The target is a bacterial antitoxin, and the binder is an antibody Fv made of a VH and a VL domain. The site is a patch of β-strands bearing aromatic and charged side chains, bordered by loops and helices.

Target sequence: MMNNFYYWLQRELEQELSKVYKKIHRTAIFRDRFYIWFLNNEDSISIPLNVMKSIYDNGKSIKELSSLIDDAYLARIKK

Starting design: VH: QVQLVQSGAEVKKPGASVKVSCKASGYNIRDDAVTWVRQAPGQGLEWMGWILSKFDEKNYAQRLQGRVTMTTDTSTSTAYMELRSLRSDDTAVYYCARDTMMGLRGYEDEDYPWGQGTLVTVSS VL: DIQMTQSPSSLSASVGDRVTITCRASQSIDFNLNWYQQKPGKAPKLLISAASRLQSGVPSRFSGSGSGTDFTLTISSLQPDDFATYYCQQGLYAESTFGQGTKLEIK

Here is the predicted structure of the unmutated complex.
Amino acid sequence: MMNNFYYWLQRELEQELSKVYKKIHRTAIFRDRFYIWFLNNEDSISIPLNVMKSIYDNGKSIKELSSLIDDAYLARIKK
Amino acid sequence: QVQLVQSGAEVKKPGASVKVSCKASGYNIRDDAVTWVRQAPGQGLEWMGWILSKFDEKNYAQRLQGRVTMTTDTSTSTAYMELRSLRSDDTAVYYCARDTMMGLRGYEDEDYPWGQGTLVTVSS
Amino acid sequence: DIQMTQSPSSLSASVGDRVTITCRASQSIDFNLNWYQQKPGKAPKLLISAASRLQSGVPSRFSGSGSGTDFTLTISSLQPDDFATYYCQQGLYAESTFGQGTKLEIK
């Protein structure tokens, strides 16, 4: 159900990301994207919600998620 | 406390433009989406678009594409909606609102207020 | 484009009644549905987000339920202050849509 996916995004995901990324300020869903704000405010990213759902459905791979976050961060700083 | 205060009522002729302002206090307007909604007399709510300036993201209702521009000025904590090429059926009360984010961390007690509305009357 | 259809368009009810308003989406919107209350001459007020999340300061007699395409707003015991028009709104995709509204009149 959608409740289990949202619970993962809210509770479990941040715990795992904190092991890799130093500090997360906020997370939220808006429209069709998942948003992460890091503490220095300029390091903020978004990932399509359907991509997050795919990771959830396919075993919740933290390694795959970390790769996506790194790619999103690199894409943002090239702007 | 979170508040949105809009500019005053305007009367316009067809073909003109209008720019409505929406000043936010009590939160950082950059971090949350501002949505614009209008309501013609006696009618329901019509979504116009949103802007999320932290991420340089915005989206407009398809029927308004080409006529609407939404911007923010974070230094004054003010959002703007400009509607061009006005027609008589653009007569409405225009609202700004702090759009709902489904906050997962750091949002548990947030308010999502609307501005008081700005009447724009378009008449020949 | 996702169409949102509210039922009924209007109703009259007495203080103390249980009132149910429905909202149907033309395709699945998961839980991405808001309910708003609007009183004459005033801006809408958010009552419920994410189909069932009651906003701070909203009386507990209001509740929301549903997912996918069918959603319900319930007022368990109608009060005089509840006279208003109610709107649902889907917010799943970049474009959002409102239902046409339900006018609730107190007998």

Numbering is sequential along each chain. Antibody residues are marked VH or VL, and unmarked residues belong to the target. All structures and effects described here come from computation, and none has been confirmed by experiment.

At the outset, VH Ala33, Trp50 and Met101 surround the target's Phe30, while CDR-H2 covers Tyr35 and Trp37. CDR-H3 forms backbone hydrogen bonds with Thr27 and Ile29, and VH Asp99 pairs with Arg31. Each variant is compared with its parent, the best design up to that point.

VL Ser96→Tyr scores far below the starting design. This CDR-L3 serine only grazes Arg31, and with tyrosine in its place the complex cannot be modelled reliably. A large ring may not fit beside the arginine.

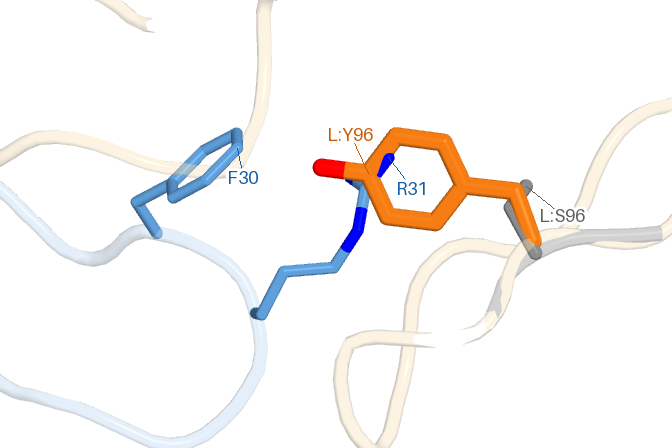
VL Ser96→Tyr is overlaid on the parent's pose near Phe30 and Arg31, with the old side chain gray, the new one orange and target residues blue. Only one of the repeated predictions is pictured each time, with dashes for its possible hydrogen bonds; the description keeps to bonds found in a majority of the models.

VH Leu104→Gly is predicted to boost binding. The leucine in CDR-H3 lies against Leu9, Gln10, Thr27, Ile29 and Phe34. Glycine gives up this packing but keeps the backbone hydrogen bond with Thr27. The VH Gly103 backbone now bonds to Gln10 and VH Glu108 pairs with Arg11, while VH Arg105 loses its salt bridge to Glu14. A smaller, more flexible residue perhaps lets the loop settle more favorably. This variant becomes the parent.

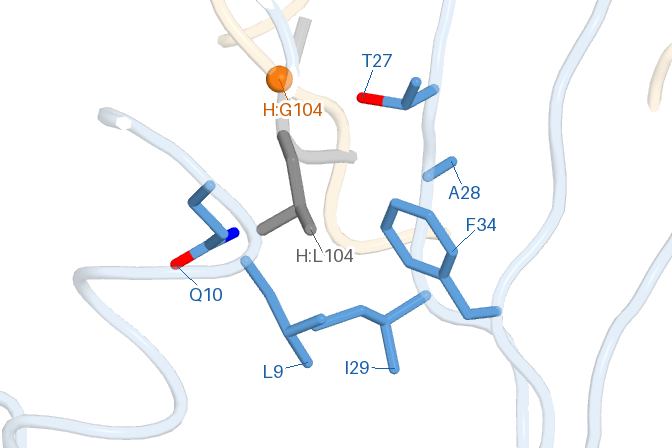
VH Leu104→Gly is shown with Leu9, Gln10, Thr27, Ile29 and Phe34.

With VH Asp31→Val/VL Asp30→Gly/VL Ser96→Glu, predicted binding is much weaker, and no dependable pose emerges. In the parent, VH Asp31 hydrogen-bonds to Trp37 and VL Asp30 to Tyr6. Neither replacement side chain can accept such a bond, and glutamate might crowd Arg31 despite its complementary charge. The separate effects cannot be untangled.

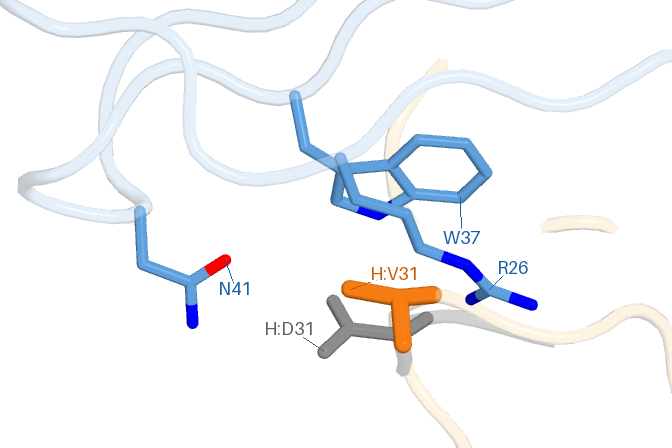
VH Asp31→Val is overlaid on the parent's pose near Arg26, Trp37 and Asn41.

VL Phe31→Gln/Ala94→Tyr/Ser96→His also scores far below the parent, leaving the binding geometry uncertain. It removes the CDR-L1 ring that rests on Tyr6 and enlarges two small residues at the edge of Arg31. Lost aromatic packing, crowding or both could be responsible.

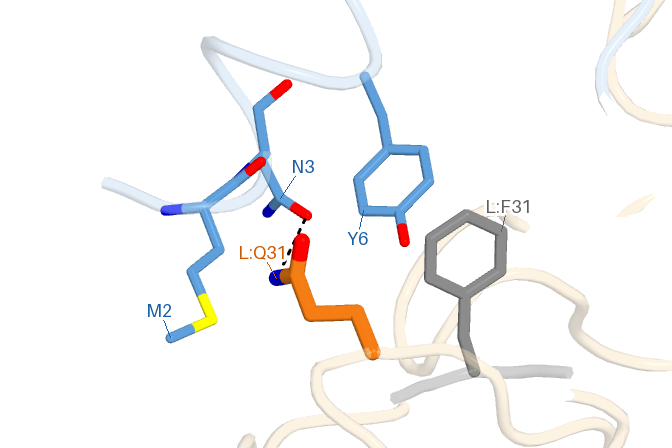
VL Phe31→Gln is shown with Met2, Asn3 and Tyr6.

VH Asp56→Pro/VL Gly91→Asp/VL Tyr93→Arg is predicted to diminish binding sharply, and the Fv finds no convincing placement. VH Asp56 has no persistent target contact, but proline could distort CDR-H2. VL Gly91 skirts Arg31 and the VL Tyr93 backbone bonds to it, so the other substitutions put new charges near that arginine.

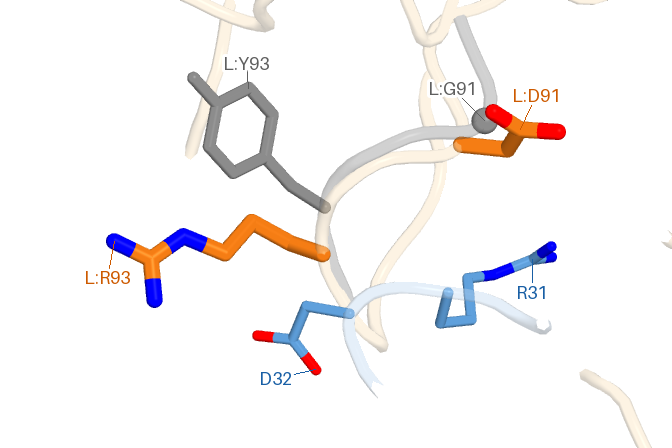
VL Tyr93→Arg and VL Gly91→Asp are shown with Arg31 and Asp32.

VL Ser96→Tyr, now made in the parent carrying VH Gly104, again scores far lower and gives no reliable complex. The change in CDR-H3 apparently does nothing to accommodate a ring next to Arg31.

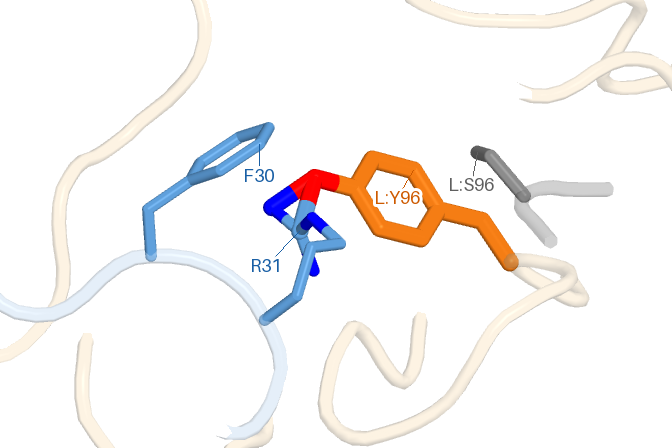
VL Ser96→Tyr is shown with Phe30 and Arg31.

For VH Thr100→Arg, predicted binding is weaker. Both side chains make only glancing contact with Phe30. Elsewhere in CDR-H3, VH Met101 reaches Tyr35 and VH Arg105 regains Glu14, but VH Gly103 loses its bond to Gln10. The cost may therefore be indirect, arising from a shift in the loop.

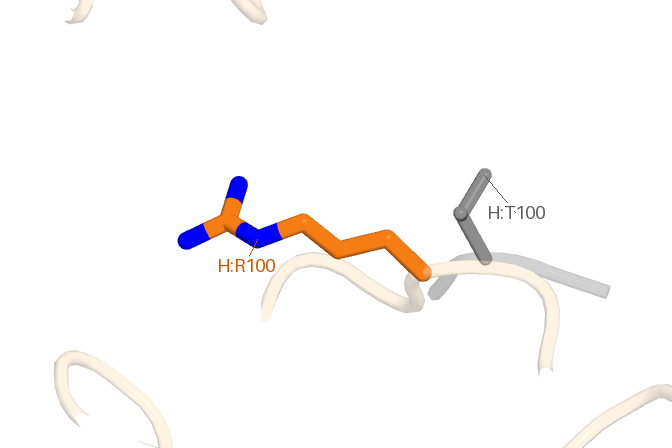
VH Thr100→Arg is shown, with no target residue near enough to draw.

VH Trp50→Leu/VL Leu92→Ala/VL Tyr93→Ala scores far below the parent, with no trustworthy pose. The tryptophan lies against both Phe30 and Arg31, a broad surface that leucine would struggle to cover. The two VL residues bond to Asp32 and Arg31 through their backbones. Alanine could do the same, although the larger side chains may help hold the loop in position.

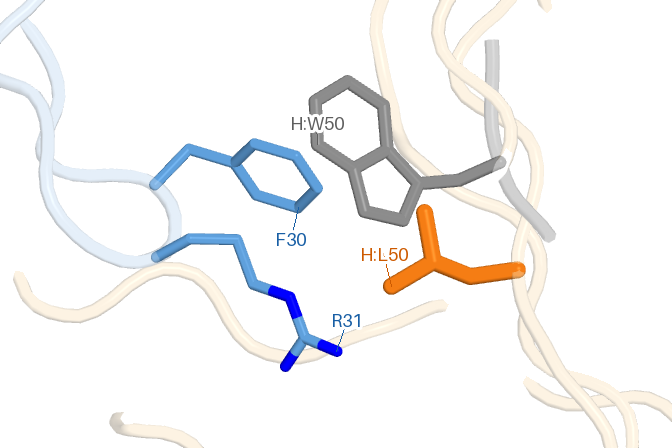
VH Trp50→Leu is shown with Phe30 and Arg31.

VL Ser96→Thr leaves predicted binding essentially unchanged. Threonine turns the marginal contact with Arg31 into a hydrogen bond, so a small hydroxyl-bearing residue seems to fit where tyrosine does not. The bond brings no clear gain, and serine stays.

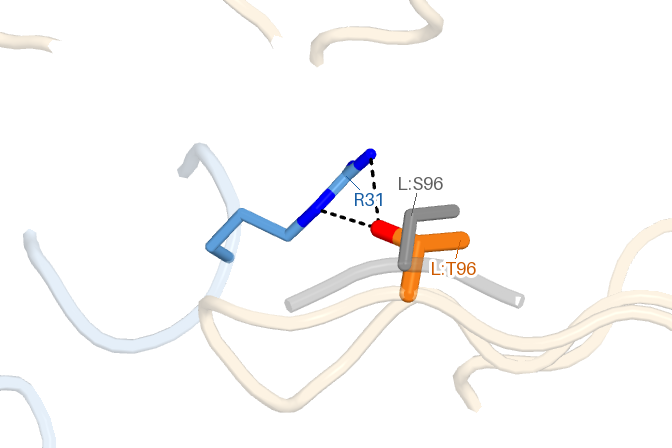
VL Ser96→Thr is shown with Arg31.

VH Gly103→Arg scores about level with the parent. The backbone bond to Gln10 disappears, the new positive charge sits close to Arg26, and VH Asp32 loses its salt bridge to Arg26. These changes look unfavorable and do not explain the neutral result. Glycine is retained.

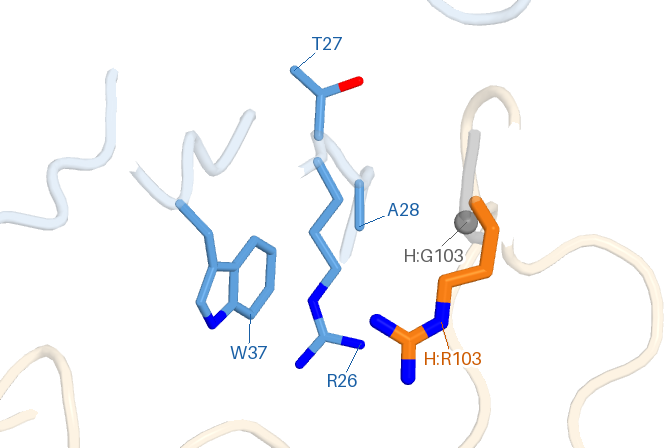
VH Gly103→Arg is shown with Arg26, Thr27, Ala28 and Trp37.

VH Leu52→Phe scores above the parent. In this CDR-H2 position leucine packs only against Tyr35, whereas phenylalanine also reaches Phe30 and Trp37, as VH Met101 withdraws from Trp37. A flat, nonpolar ring plausibly fills the space among these aromatics better than a branched chain. The substitution joins VH Gly104 in the new parent.

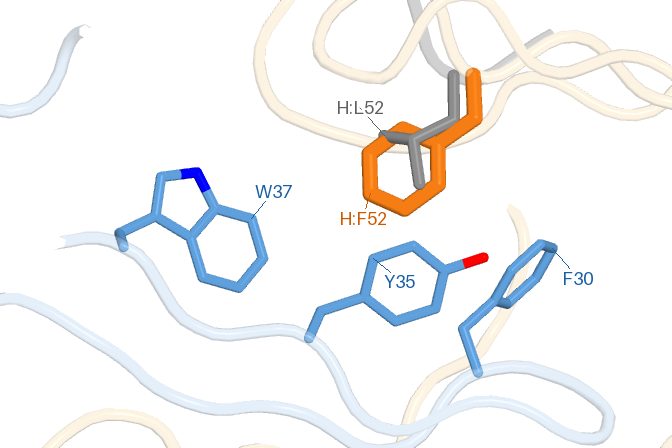
VH Leu52→Phe is shown with Phe30, Tyr35 and Trp37.

Predicted binding is much weaker for VH Asp31→Gly/VH Phe55→Tyr/VL Gly91→Asp, whose pose is unresolved. The parent's VH Phe55 nestles among Tyr35, Trp37, Ser44, Ile45 and Ser46, where an added hydroxyl may lack room. Glycine could loosen the backbone at VH position 31, which bonds to Arg26 in this parent. VL Asp91 has now appeared in two poorly scoring variants, though never alone.

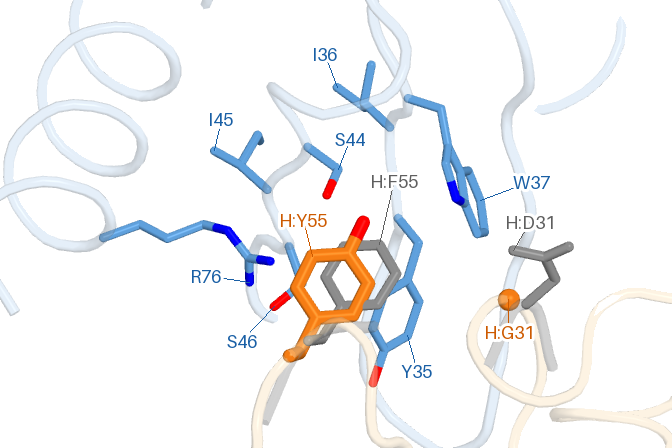
VH Phe55→Tyr and VH Asp31→Gly are overlaid on the parent's pose near Tyr35, Trp37, Ser44, Ile45 and Ser46.

VH Glu57→Trp/Met101→Glu/Met102→Trp is predicted to diminish binding greatly and yields no credible arrangement. It removes the carboxylate that pairs with Arg33 and bonds to Tyr35 and Ser46. It also puts a charge where methionine covers Ala28 and Phe30, and a rigid ring where methionine lies against Tyr6 and Ile29. Any of these could be costly.

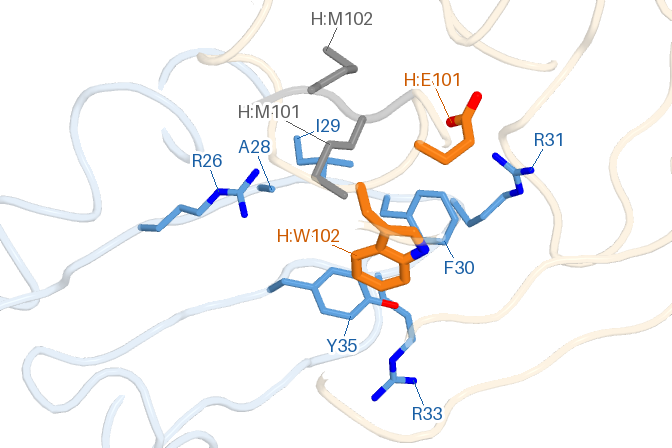
VH Met102→Trp and VH Met101→Glu are overlaid on the parent's pose near Ala28, Ile29 and Phe30.

VH Asp32→Asn/VH Lys54→Arg/VL Gly91→Ala gives stronger predicted binding. Asparagine forfeits the salt bridge to Arg26 and has no lasting target contact. Arginine keeps the lysine's hydrogen bond to the Asn41 backbone and packs against Ser44, although a backbone bond to Arg76 is lost. Alanine, like glycine, only brushes Arg31. Meanwhile VH Asp31 regains its contact with Trp37, and VH Arg98 is no longer close to the like-charged Arg26. No single substitution can be credited, and all three pass into the parent.

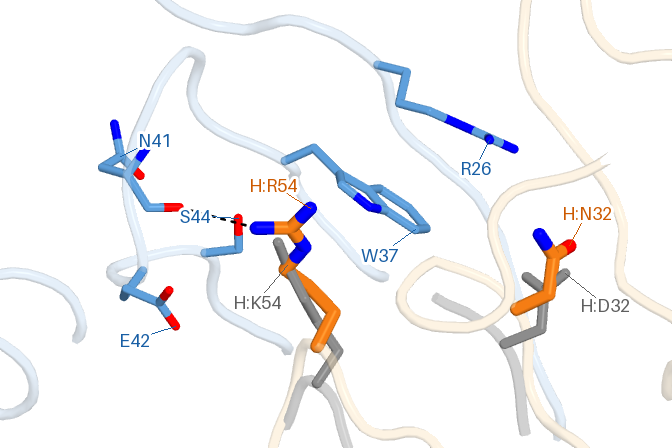
VH Lys54→Arg and VH Asp32→Asn are shown with Arg26, Trp37, Asn41, Glu42 and Ser44.

VH Met101→Trp scores far below this parent. Tryptophan keeps the methionine's contacts with Ala28 and Phe30 and adds Ile29, Tyr35 and Trp37. New polar contacts also appear, including a salt bridge from VH Arg54 to Glu42. However, VH Phe52 and VH Asp31 both lose Trp37, suggesting that the bulky ring displaces better-suited partners. Methionine is kept.

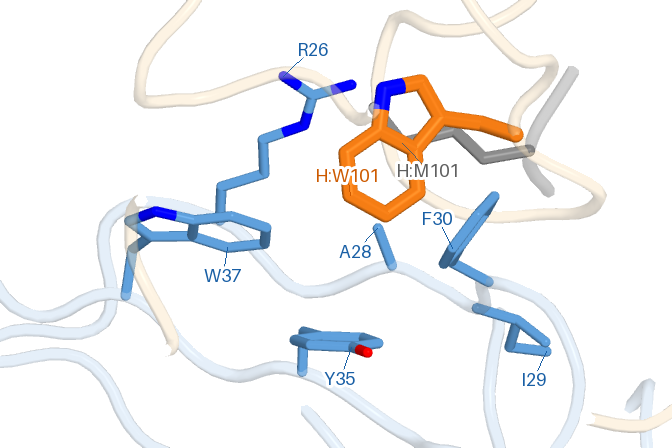
VH Met101→Trp is shown with Ala28, Ile29, Phe30, Tyr35 and Trp37.

The best design thus carries VH Asp32→Asn/Leu52→Phe/Lys54→Arg/Leu104→Gly and VL Gly91→Ala. It scores far above the starting design, and its interface is predicted with moderate confidence.

Final design: VH: QVQLVQSGAEVKKPGASVKVSCKASGYNIRDNAVTWVRQAPGQGLEWMGWIFSRFDEKNYAQRLQGRVTMTTDTSTSTAYMELRSLRSDDTAVYYCARDTMMGGRGYEDEDYPWGQGTLVTVSS VL: DIQMTQSPSSLSASVGDRVTITCRASQSIDFNLNWYQQKPGKAPKLLISAASRLQSGVPSRFSGSGSGTDFTLTISSLQPDDFATYYCQQALYAESTFGQGTKLEIK

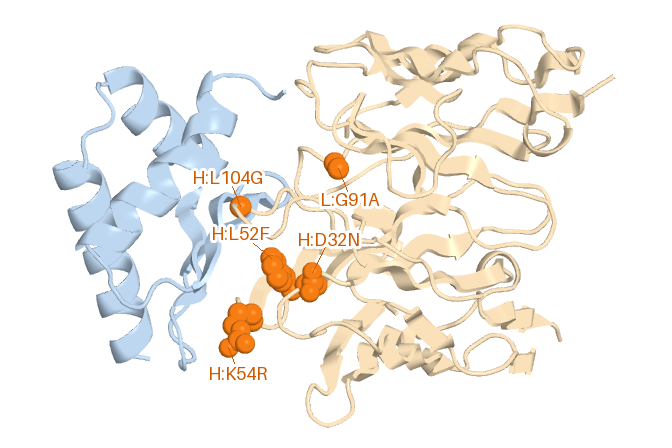
The final complex is shown with the target pale blue, the Fv pale orange and the side chains that differ from the start as orange spheres.

Against this target, the predictions favor well-fitted nonpolar cover for Phe30, Tyr35 and Trp37, supplied by aromatics at VH 50, 52 and 55 and a flexible methionine at VH 101. They favor glycine over leucine at VH 104, in a loop whose backbone bonds to Thr27 and Ile29. VH Met102 and VL Phe31 cover Tyr6. Acidic residues at VH 57, 99 and 108 meet Arg33, Arg31 and Arg11, while VH Arg30 pairs with Glu42 and VH Arg54 bonds to Asn41, although these pairings are not tested individually.

Beside Arg31, the predictions favor small residues: serine or threonine at VL 96 and, less certainly, alanine or glycine at VL 91. The substitutions to avoid are tyrosine at VL 96, arginine at VH 100 and tryptophan at VH 101, the last of which scores poorly even though it touches more of the target.